A surface that sets charged side chains beside oily ones poses a double problem: a binder must cover the nonpolar groups without burying a charge that has no partner. The target here, a BTB domain-containing protein from stony corals (Scleractinia), presented such a surface to a 124-residue nanobody. All structures and binding effects below were computed, and experiments might show otherwise.

Target sequence: MAAASPPSGASDNTSTPSKISTCKPELDFSNPWKMSDLVLVVENKRFHVHRTILSMCSPVFDRMLSSDFKEKTATEIPLPGKKADEIEELLRSIYPYVEHKICEENSFSLLELSCEYQLDRLKTRCEKYFMYKSMTNDEALEFVVMAQRHQLSNELIQRCMQRFVSQETNWETLKKNELFSQLEPRYSQQLVEERVKYLEKRLTSCKSTIEVLKMKKSDKDDDDHGPCSYRRHFMMRKRFRELEHSSPFD

Starting nanobody: DVQLVESGGGLVQPGGSLRLSCAYSGSISSIVKADWYRQAPGKERELVAGILIGSGGKADSTNYADSVKGRFTISRDSAKNTVYLQMNSLKPEDTAVYYCNAFSKSGDIYQDYWGQGTQVTVSS

Predicted starting complex, target first:
């Protein structure tokens, strides 16, 4: 069967002879290869790819390439406004046989491109990555602006905003970020509401800490009186342990 | 948004020529691909010719159904926001309603737009 490229994966326990396994070969799109029949042109760089793969993965590319005609010559498709390195990451992410990881450097561009080209499988992978990604304030803001452009689910946006709002935030610095002005009013209002909620929780924690410190000072002023002094001392220690386990930023 | 208006249809004798025009209200720089389809009575709509719009001075890529190759030419004029179908050596089999389709990009959103069609009749 010509489609079964690796006929015997079970013999790979001796794949140590393949020194290449420590550095897997990456796909090379720069020249015609393996029945490639399409060229993407990005920033004067040419990517030799396959119509079938793009059409199967992307309704947008399927429509660009739609034809009742059999294509015998490589068609060139310009992708104006795209960055060549981002398109290369996209291609590595959708081609079979290569598991390309979503990482800090490619996650935003991959999500944005997956939305634009309607690459549902890649979009799902990116959304999962962002659901669990730790973000700085600037990254969270960038994500929300990107997500509103692509009309991503409100649930995903909410989860990312909650993580963002719960981080230690300098709001004067955040508001100076030019991306902040690009937020739709519903999201900017929501950010403010969630920030107020977070600050109220922090204020409560601070008040509890002050209450414990006041009890600690009051215990130092008491002489050793029987059960009453002992009870106050016990209550303060219990409260102090509770505060020790709660973060005002949690 | 984008509106497409076909024109140039009509009655013509076999061997004659017609030039169809598809004018649209958007910038042609937002059009990624334009196609001409036709539908004869009782038949399914079929792709006749397509043009993938080039950018940055690069040439457009054109495709034709085998039944019209060498007789029909698809082209565009960006200044007039118009896509053309030059139909030469017309045959009775070319009789159909011809539809213009544009696949456009607005921001990051891709959409198809269809014209209402123009009748082409080839008969003696």
């Amino acid at each position: 069967m010509a489609a079964a490229s690796p006929p015997s994966g079970a013999s790979d326990n001796t794949s140590t002879p393949s020194k290449i396994s420590t550095c897997k070969p990456e796909l090379d799109f720069s020249n015609p290869w393996k029945m490639s029949d399409l060229v993407l042109v990005v920033e004067n760089k040419r990517f030799h790819v396959h119509r079938t793969i793009l059409s199967m993965c992307s309704p947008v590319f399927d429509r660009m390439l739609s034809s009742d005609f059999k294509e015998k010559t490589a068609t060139e498709i310009p992708l104006p406004g795209k960055k060549a390195d981002e398109i290369e990451e996209l291609l590595r992410s959708i081609y079979p046989y290569v598991e390309h990881k979503i990482c800090e450097e490619n996650s935003f561009s991959l999500l944005e491109l997956s939305c634009e080209y309607q690459l549902d499988r890649l979009k799902t992978r990116c959304e999962k990555y962002f659901m669990y990604k730790s973000m700085t304030n600037d990254e969270a803001l960038e994500f929300v602006v990107m997500a509103q452009r692509h009309q991503l689910s409100n649930e995903l946006i909410q989860r990312c905003m909650q993580r963002f709002v719960s981080q230690e935030t300098n709001w004067e610095t955040l508001k100076k970020n030019e991306l902040f002005s690009q937020l739709e009013p519903r999201y900017s209002q929501q950010l403010v509401e969630e920030r107020v909620k977070y600050l109220e929780k922090r204020l409560t924690s601070c008040k509890s800490t002050i209450e414990v410190l006041k009890m600690k000072k009051s215990d130092k002023d008491d002489d050793d009186h029987g059960p009453c002094s002992y009870r106050r001392h016990f209550m303060m220690r219990k409260r102090f342990r509770e505060l020790e386990h709660s973060s005002p930023f949690d | 948004d984008v509106q497409l208006v076909e024109s140039g249809g009509g009655l013509v004798q076999p061997g004659g020529s017609l030039r169809l025009s598809c004018a649209y209200s958007g910038s042609i720089s937002s059009i990624v691909k334009a196609d001409w389809y036709r539908q004869a009575p009782g038949k399914e709509r079929e792709l006749v010719a397509g043009i993938l719009i080039g950018s940055g001075g690069k040439a457009d890529s054109t495709n034709y159904a085998d039944s019209v190759k060498g007789r029909f030419t698809i082209s565009r004029d960006s200044a007039k926001n118009t896509v053309y179908l030059q139909m030469n050596s017309l045959k009775p089999e070319d009789t159909a309603v011809y539809y213009c389709n544009a696949f456009s990009k607005s921001g990051d959103i891709y959409q198809d737009y269809w014209g209402q069609g123009t009748q082409v009749t080839v008969s003696s």

Residues are numbered sequentially along each chain, without an antibody numbering scheme. Each step changed the parent, meaning the best nanobody so far.

Step 1 was p.Ser55Gly/p.Phe103Tyr. Ser55, in CDR2, had rested on target Pro80, and Phe103, in CDR3, had covered target Val60, Arg63 and Met64. Predicted affinity was far lower, and the parent was kept. No reliable binding arrangement emerged. Glycine may have loosened the loop, or the added hydroxyl may have been awkward beside nonpolar groups.

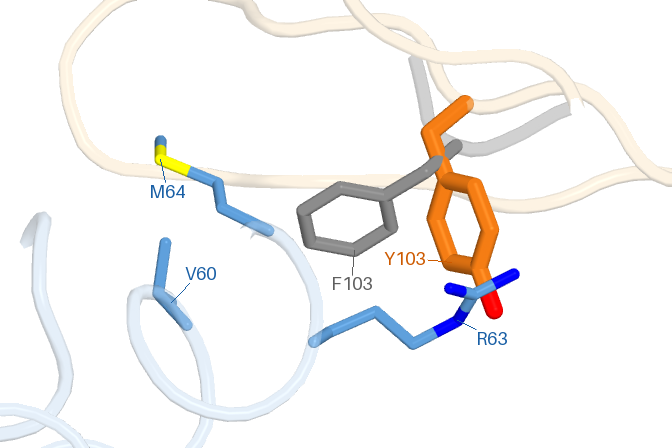
The p.Phe103Tyr change beside Val60, Arg63 and Met64, with the old side chain gray, the new one orange and target residues blue. The close-ups each come from a single predicted structure, whose polar contacts are dashed; some don't hold up in repeat predictions, and the text doesn't count them.

Step 2 introduced p.Leu52Gln/p.Asp112Asn. Leu52 of CDR2 had lain against target Ile77, while Asp112 of CDR3 had formed a salt bridge with target Arg63. The pair was expected to reduce affinity sharply and was dropped. The complex could not be modelled with confidence. Either amide could have been responsible, since one replaced a hydrophobic group and the other removed a complementary charge.

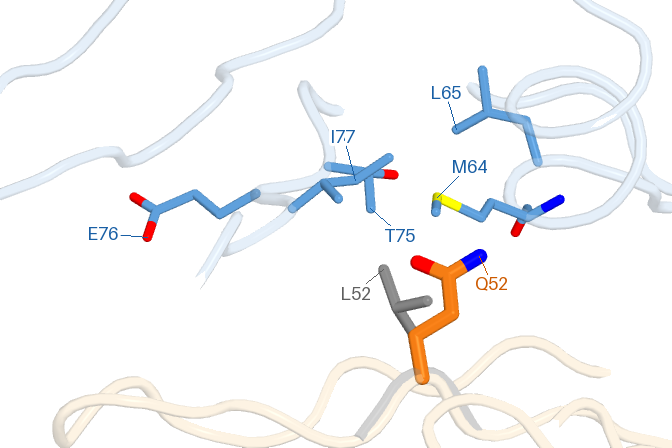
The p.Leu52Gln change near target Met64, Glu76 and Ile77.

In step 3, p.Gly54Arg/p.Asp112Glu altered a CDR2 glycine that grazed target Pro78, along with the aspartate paired with target Arg63. This variant was far inferior by the score, had no dependable pose and was discarded. Glutamate retained the charge but reached one methylene farther, perhaps too far. Alternatively, arginine may not have fitted where glycine had been.

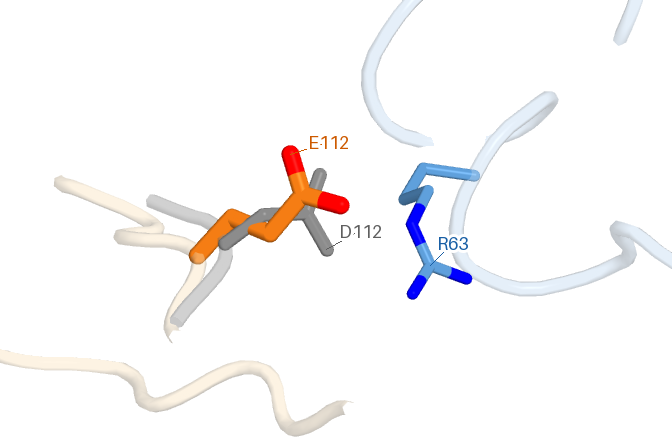
The p.Asp112Glu change beside target Arg63.

Step 4 combined p.Lys33Arg/p.Phe103Tyr. Lys33 of CDR1 had touched target Met64 near the like charge of Arg63, and Phe103 had spanned both residues and Val60. The variant was predicted to bind more tightly and became the parent. Arg33, still near target Arg63, hydrogen-bonded to Ser66 and the Met64 backbone. Tyr103 packed only against Arg63. The nanobody framework gained hydrogen bonds to the target, although Ser55 left target Pro80. Since Tyr103 had also appeared in step 1, its effect probably depended on its surroundings; here the extra hydrogen bonds from arginine may have compensated for reduced packing.

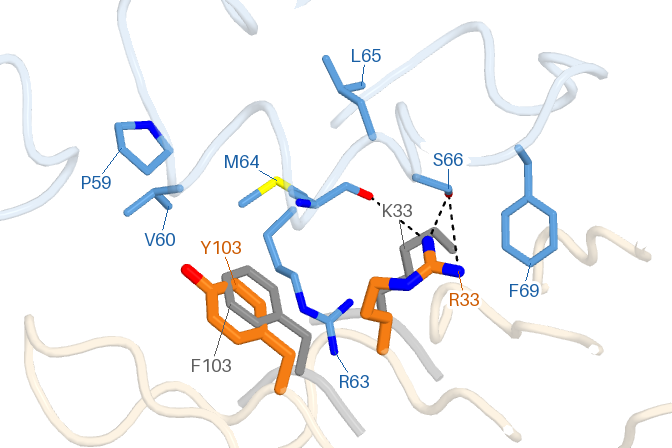
The p.Lys33Arg/p.Phe103Tyr changes among target Val60, Arg63, Met64 and Ser66.

Step 5 made p.Leu52Phe/p.Tyr103Phe. Leu52 now only brushed target Met64, Ala74 and Ile77, while Tyr103 leaned on target Arg63. Predicted affinity was higher, and both changes were carried forward. In a shifted pose, Phe52 packed against target Met64, Ile77 and Pro78, and Phe103 recovered Val60 and Met64. Nanobody Tyr110 gained a hydrogen bond to target Glu116, while Arg33 lost those it had just made. Fuller coverage of the hydrophobic surface by the two rings plausibly outweighed that loss.

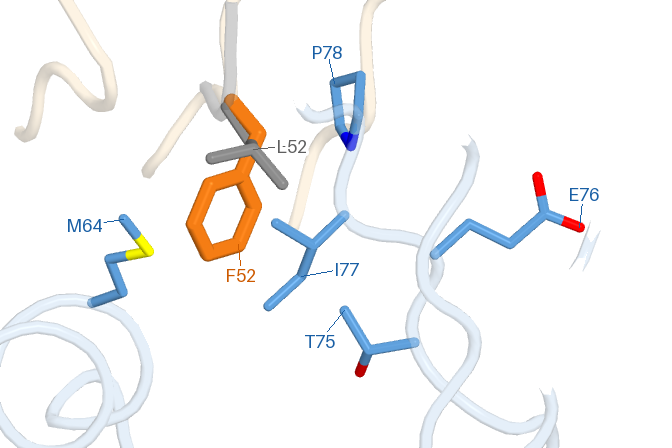
The p.Leu52Phe change beside target Met64, Ile77 and Pro78.

Step 6 tested p.Ile53Met/p.Phe103Asp. Ile53 of CDR2 had skimmed target Pro78 and Pro80, and Phe103 had covered target Val60, Arg63 and Met64. The variant was predicted to bind much more weakly, so the parent stood. No convincing complex was found. Although aspartate might have paired with Arg63, it would have put a charge against valine and methionine, a likelier liability than the conservative change at 53.

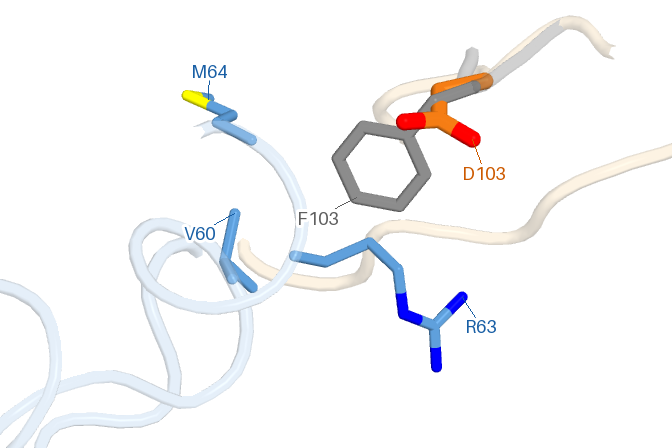
The p.Phe103Asp change facing target Val60, Arg63 and Met64.

Step 7, p.Tyr110Arg/p.Asp112Tyr, changed two CDR3 residues. Tyr110 had contacted target Val60 and hydrogen-bonded to Glu116, and Asp112 had paired with target Arg63. A large fall in predicted affinity ruled the variant out. Its placement was uncertain, but removing an acid and adding a base probably made the loop less welcome near Arg63.

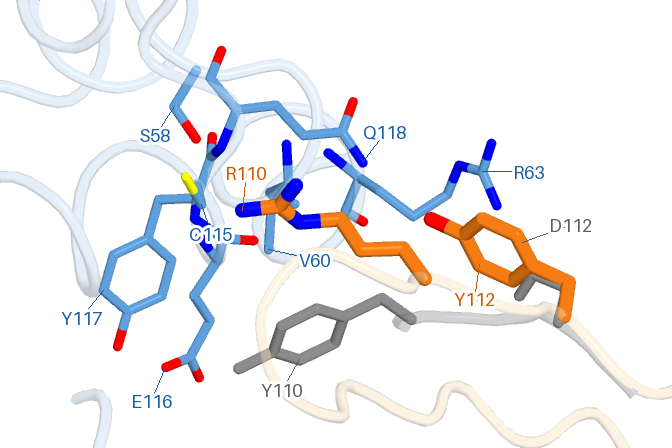
The p.Tyr110Arg/p.Asp112Tyr changes near target Val60, Arg63 and Glu116.

Step 8 brought p.Gly54Leu/p.Phe103Val. Gly54 had lain at the edge of target Pro78 and Pro80, and Phe103 across target Val60, Arg63 and Met64. The result was much inferior by the score and was set aside, with no settled pose. Valine, though hydrophobic, may have been too short to replace the ring, and leucine may have crowded CDR2.

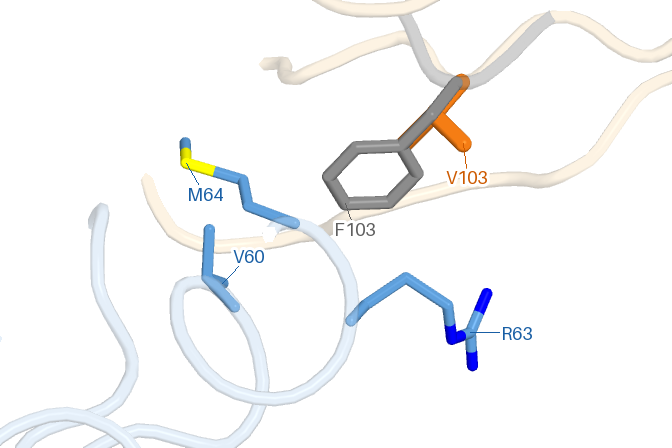
The p.Phe103Val change opposite target Val60, Arg63 and Met64.

Step 9 changed the same two residues, with the same prior contacts, through p.Gly54Asp/p.Phe103Pro. Predicted affinity was far lower, and the parent remained. No trustworthy arrangement was obtained. Proline removed both the aromatic ring and a backbone hydrogen-bond donor, while aspartate brought charge toward the target's prolines; either could have disrupted the fit.

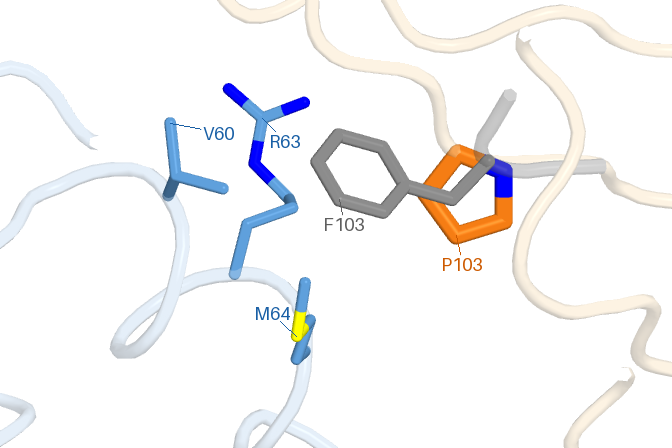
The p.Phe103Pro change next to target Val60, Arg63 and Met64.

Step 10 applied p.Lys105Val/p.Asp108Gly/p.Tyr110Ser to CDR3. Lys105 had formed a salt bridge with target Glu116 near the like charge of Lys82. Asp108 had grazed target Arg149, and Tyr110 had engaged target Val60 and Glu116. Predicted affinity was essentially unchanged, and the parent was retained. Val105 packed against target Val60 and Glu116, Gly108 made only light contacts, and Ser110 hydrogen-bonded to target Gln118. Nanobody Asp35 also gained a salt bridge with target Arg63. New contacts apparently balanced the old, suggesting that this stretch was adaptable.

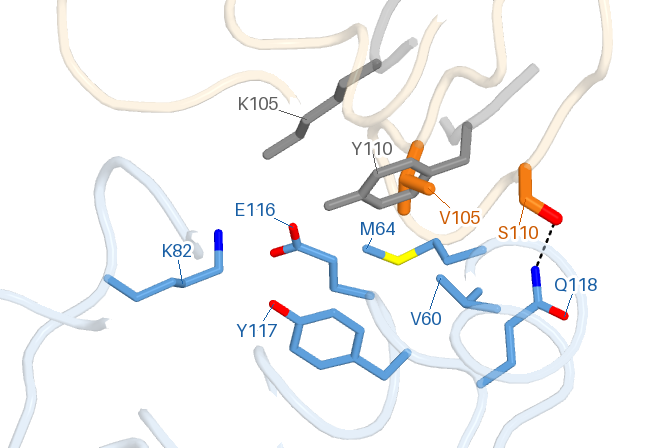
The p.Lys105Val/p.Tyr110Ser changes near target Val60, Glu116 and Gln118.

Step 11 comprised p.Arg33Lys/p.Phe52Arg/p.Asp108Glu. Arg33 had lightly touched target Met64, Ser67 and Phe69, Phe52 had covered target Met64, Ile77 and Pro78, and Asp108 had brushed target Arg149. These changes were expected to reduce affinity greatly and were not kept. The pose was unresolved. Two changes conserved charge, so suspicion fell mainly on placing arginine against a hydrophobic patch.

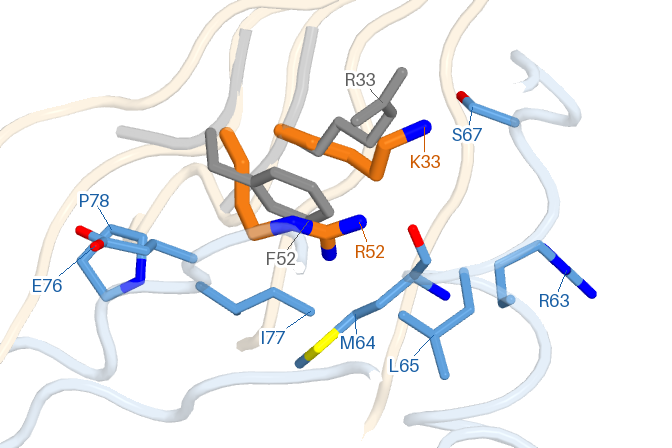
The p.Arg33Lys/p.Phe52Arg changes near target Met64, Ser67, Ile77 and Pro78.

Step 12 was p.Lys58Leu/p.Lys105His/p.Gln111Tyr. Neither Lys58 in CDR2 nor Gln111 in CDR3 had made steady target contact, whereas Lys105 had paired with target Glu116 near Lys82. The combination was expected to enhance affinity and became the parent. Leu58 settled on target Pro78 and Pro80, His105 only grazed target Glu116, and Tyr111 found no steady partner. Nanobody Arg33 and Asp35 gained hydrogen bonds to target Ser67, while Tyr110 loosened its hold on Glu116. Leucine against the nonpolar proline rings was a plausible source of the gain, as was relief of repulsion from Lys82, but neither was tested alone.

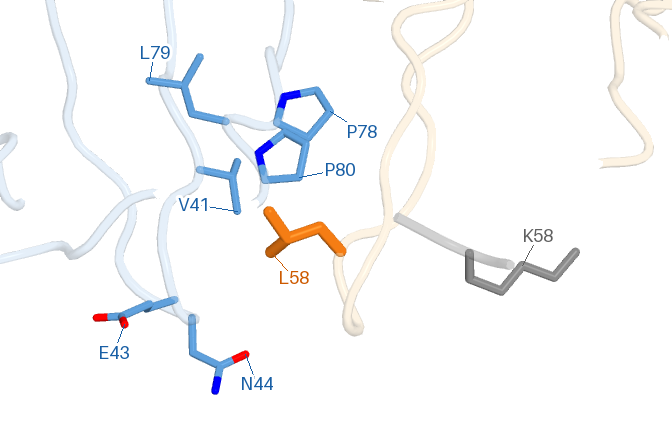
The p.Lys58Leu change beside target Pro78, Leu79 and Pro80.

In step 13, p.Phe52Tyr/p.Asp112Ile replaced the ring on target Met64, Ile77 and Pro78 and the acid paired with target Arg63. The variant was predicted to bind far more weakly and was abandoned. With no credible pose, the cost of burying a hydroxyl could not be separated from that of losing the salt bridge.

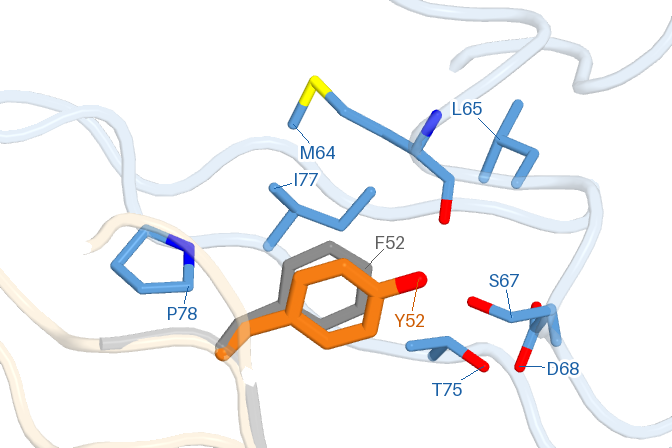
The p.Phe52Tyr change among target Met64, Ile77 and Pro78.

Step 14 made p.Phe103Tyr/p.Asp112Asn. Both old residues had contacted target Arg63, and Phe103 had also reached Val60 and Met64. Predicted affinity dropped steeply, leaving the parent in place. The complex again lacked a reliable geometry. Because Tyr103 had been tolerated in step 4, the lost charge was the stronger suspect, though the surroundings had since changed.

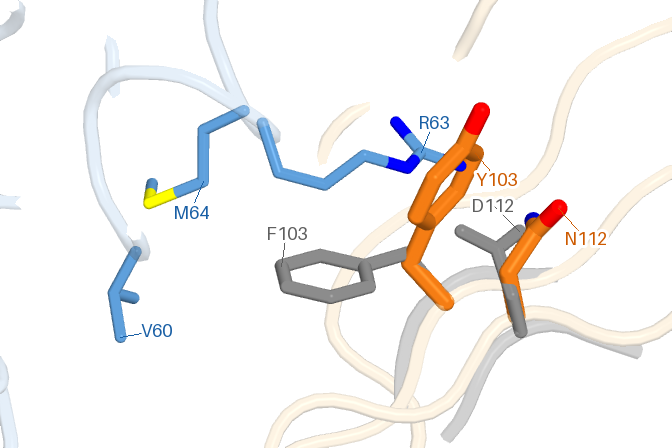
The p.Phe103Tyr/p.Asp112Asn changes around target Val60, Arg63 and Met64.

The best design overall came from step 12 and differed from the start by p.Lys33Arg/p.Leu52Phe/p.Lys58Leu/p.Lys105His/p.Gln111Tyr. It was far superior to the start by the score, with a confidently modelled interface.

Final nanobody: DVQLVESGGGLVQPGGSLRLSCAYSGSISSIVRADWYRQAPGKERELVAGIFIGSGGLADSTNYADSVKGRFTISRDSAKNTVYLQMNSLKPEDTAVYYCNAFSHSGDIYYDYWGQGTQVTVSS

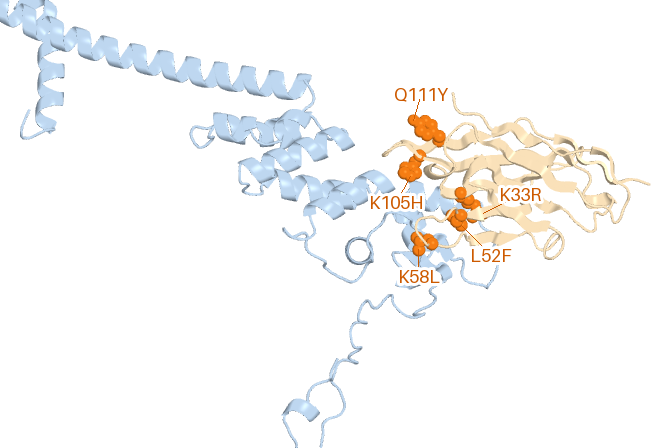
The final complex, with the target pale blue, the nanobody pale orange and side chains differing from the start as orange spheres.

For this target, the predictions favored hydrophobic coverage bordered by polar partners. That meant phenylalanine at nanobody position 103 over target Val60, Arg63 and Met64, phenylalanine at 52 against target Met64, Ile77 and Pro78, and leucine at 58 on target Pro78 and Pro80. Around these, nanobody Asp112 and Asn101 engaged target Arg63, Arg33 and Asp35 hydrogen-bonded to target Ser67, and framework Leu47, Asn63 and Ala65 packed against target Phe69. Positions 105, 108 and 110 appeared more forgiving. The predictions disfavored variants with polar or charged residues at 52, small or charged residues at 103, or any tested replacement of Gly54 or Asp112, although each such change had been made alongside others.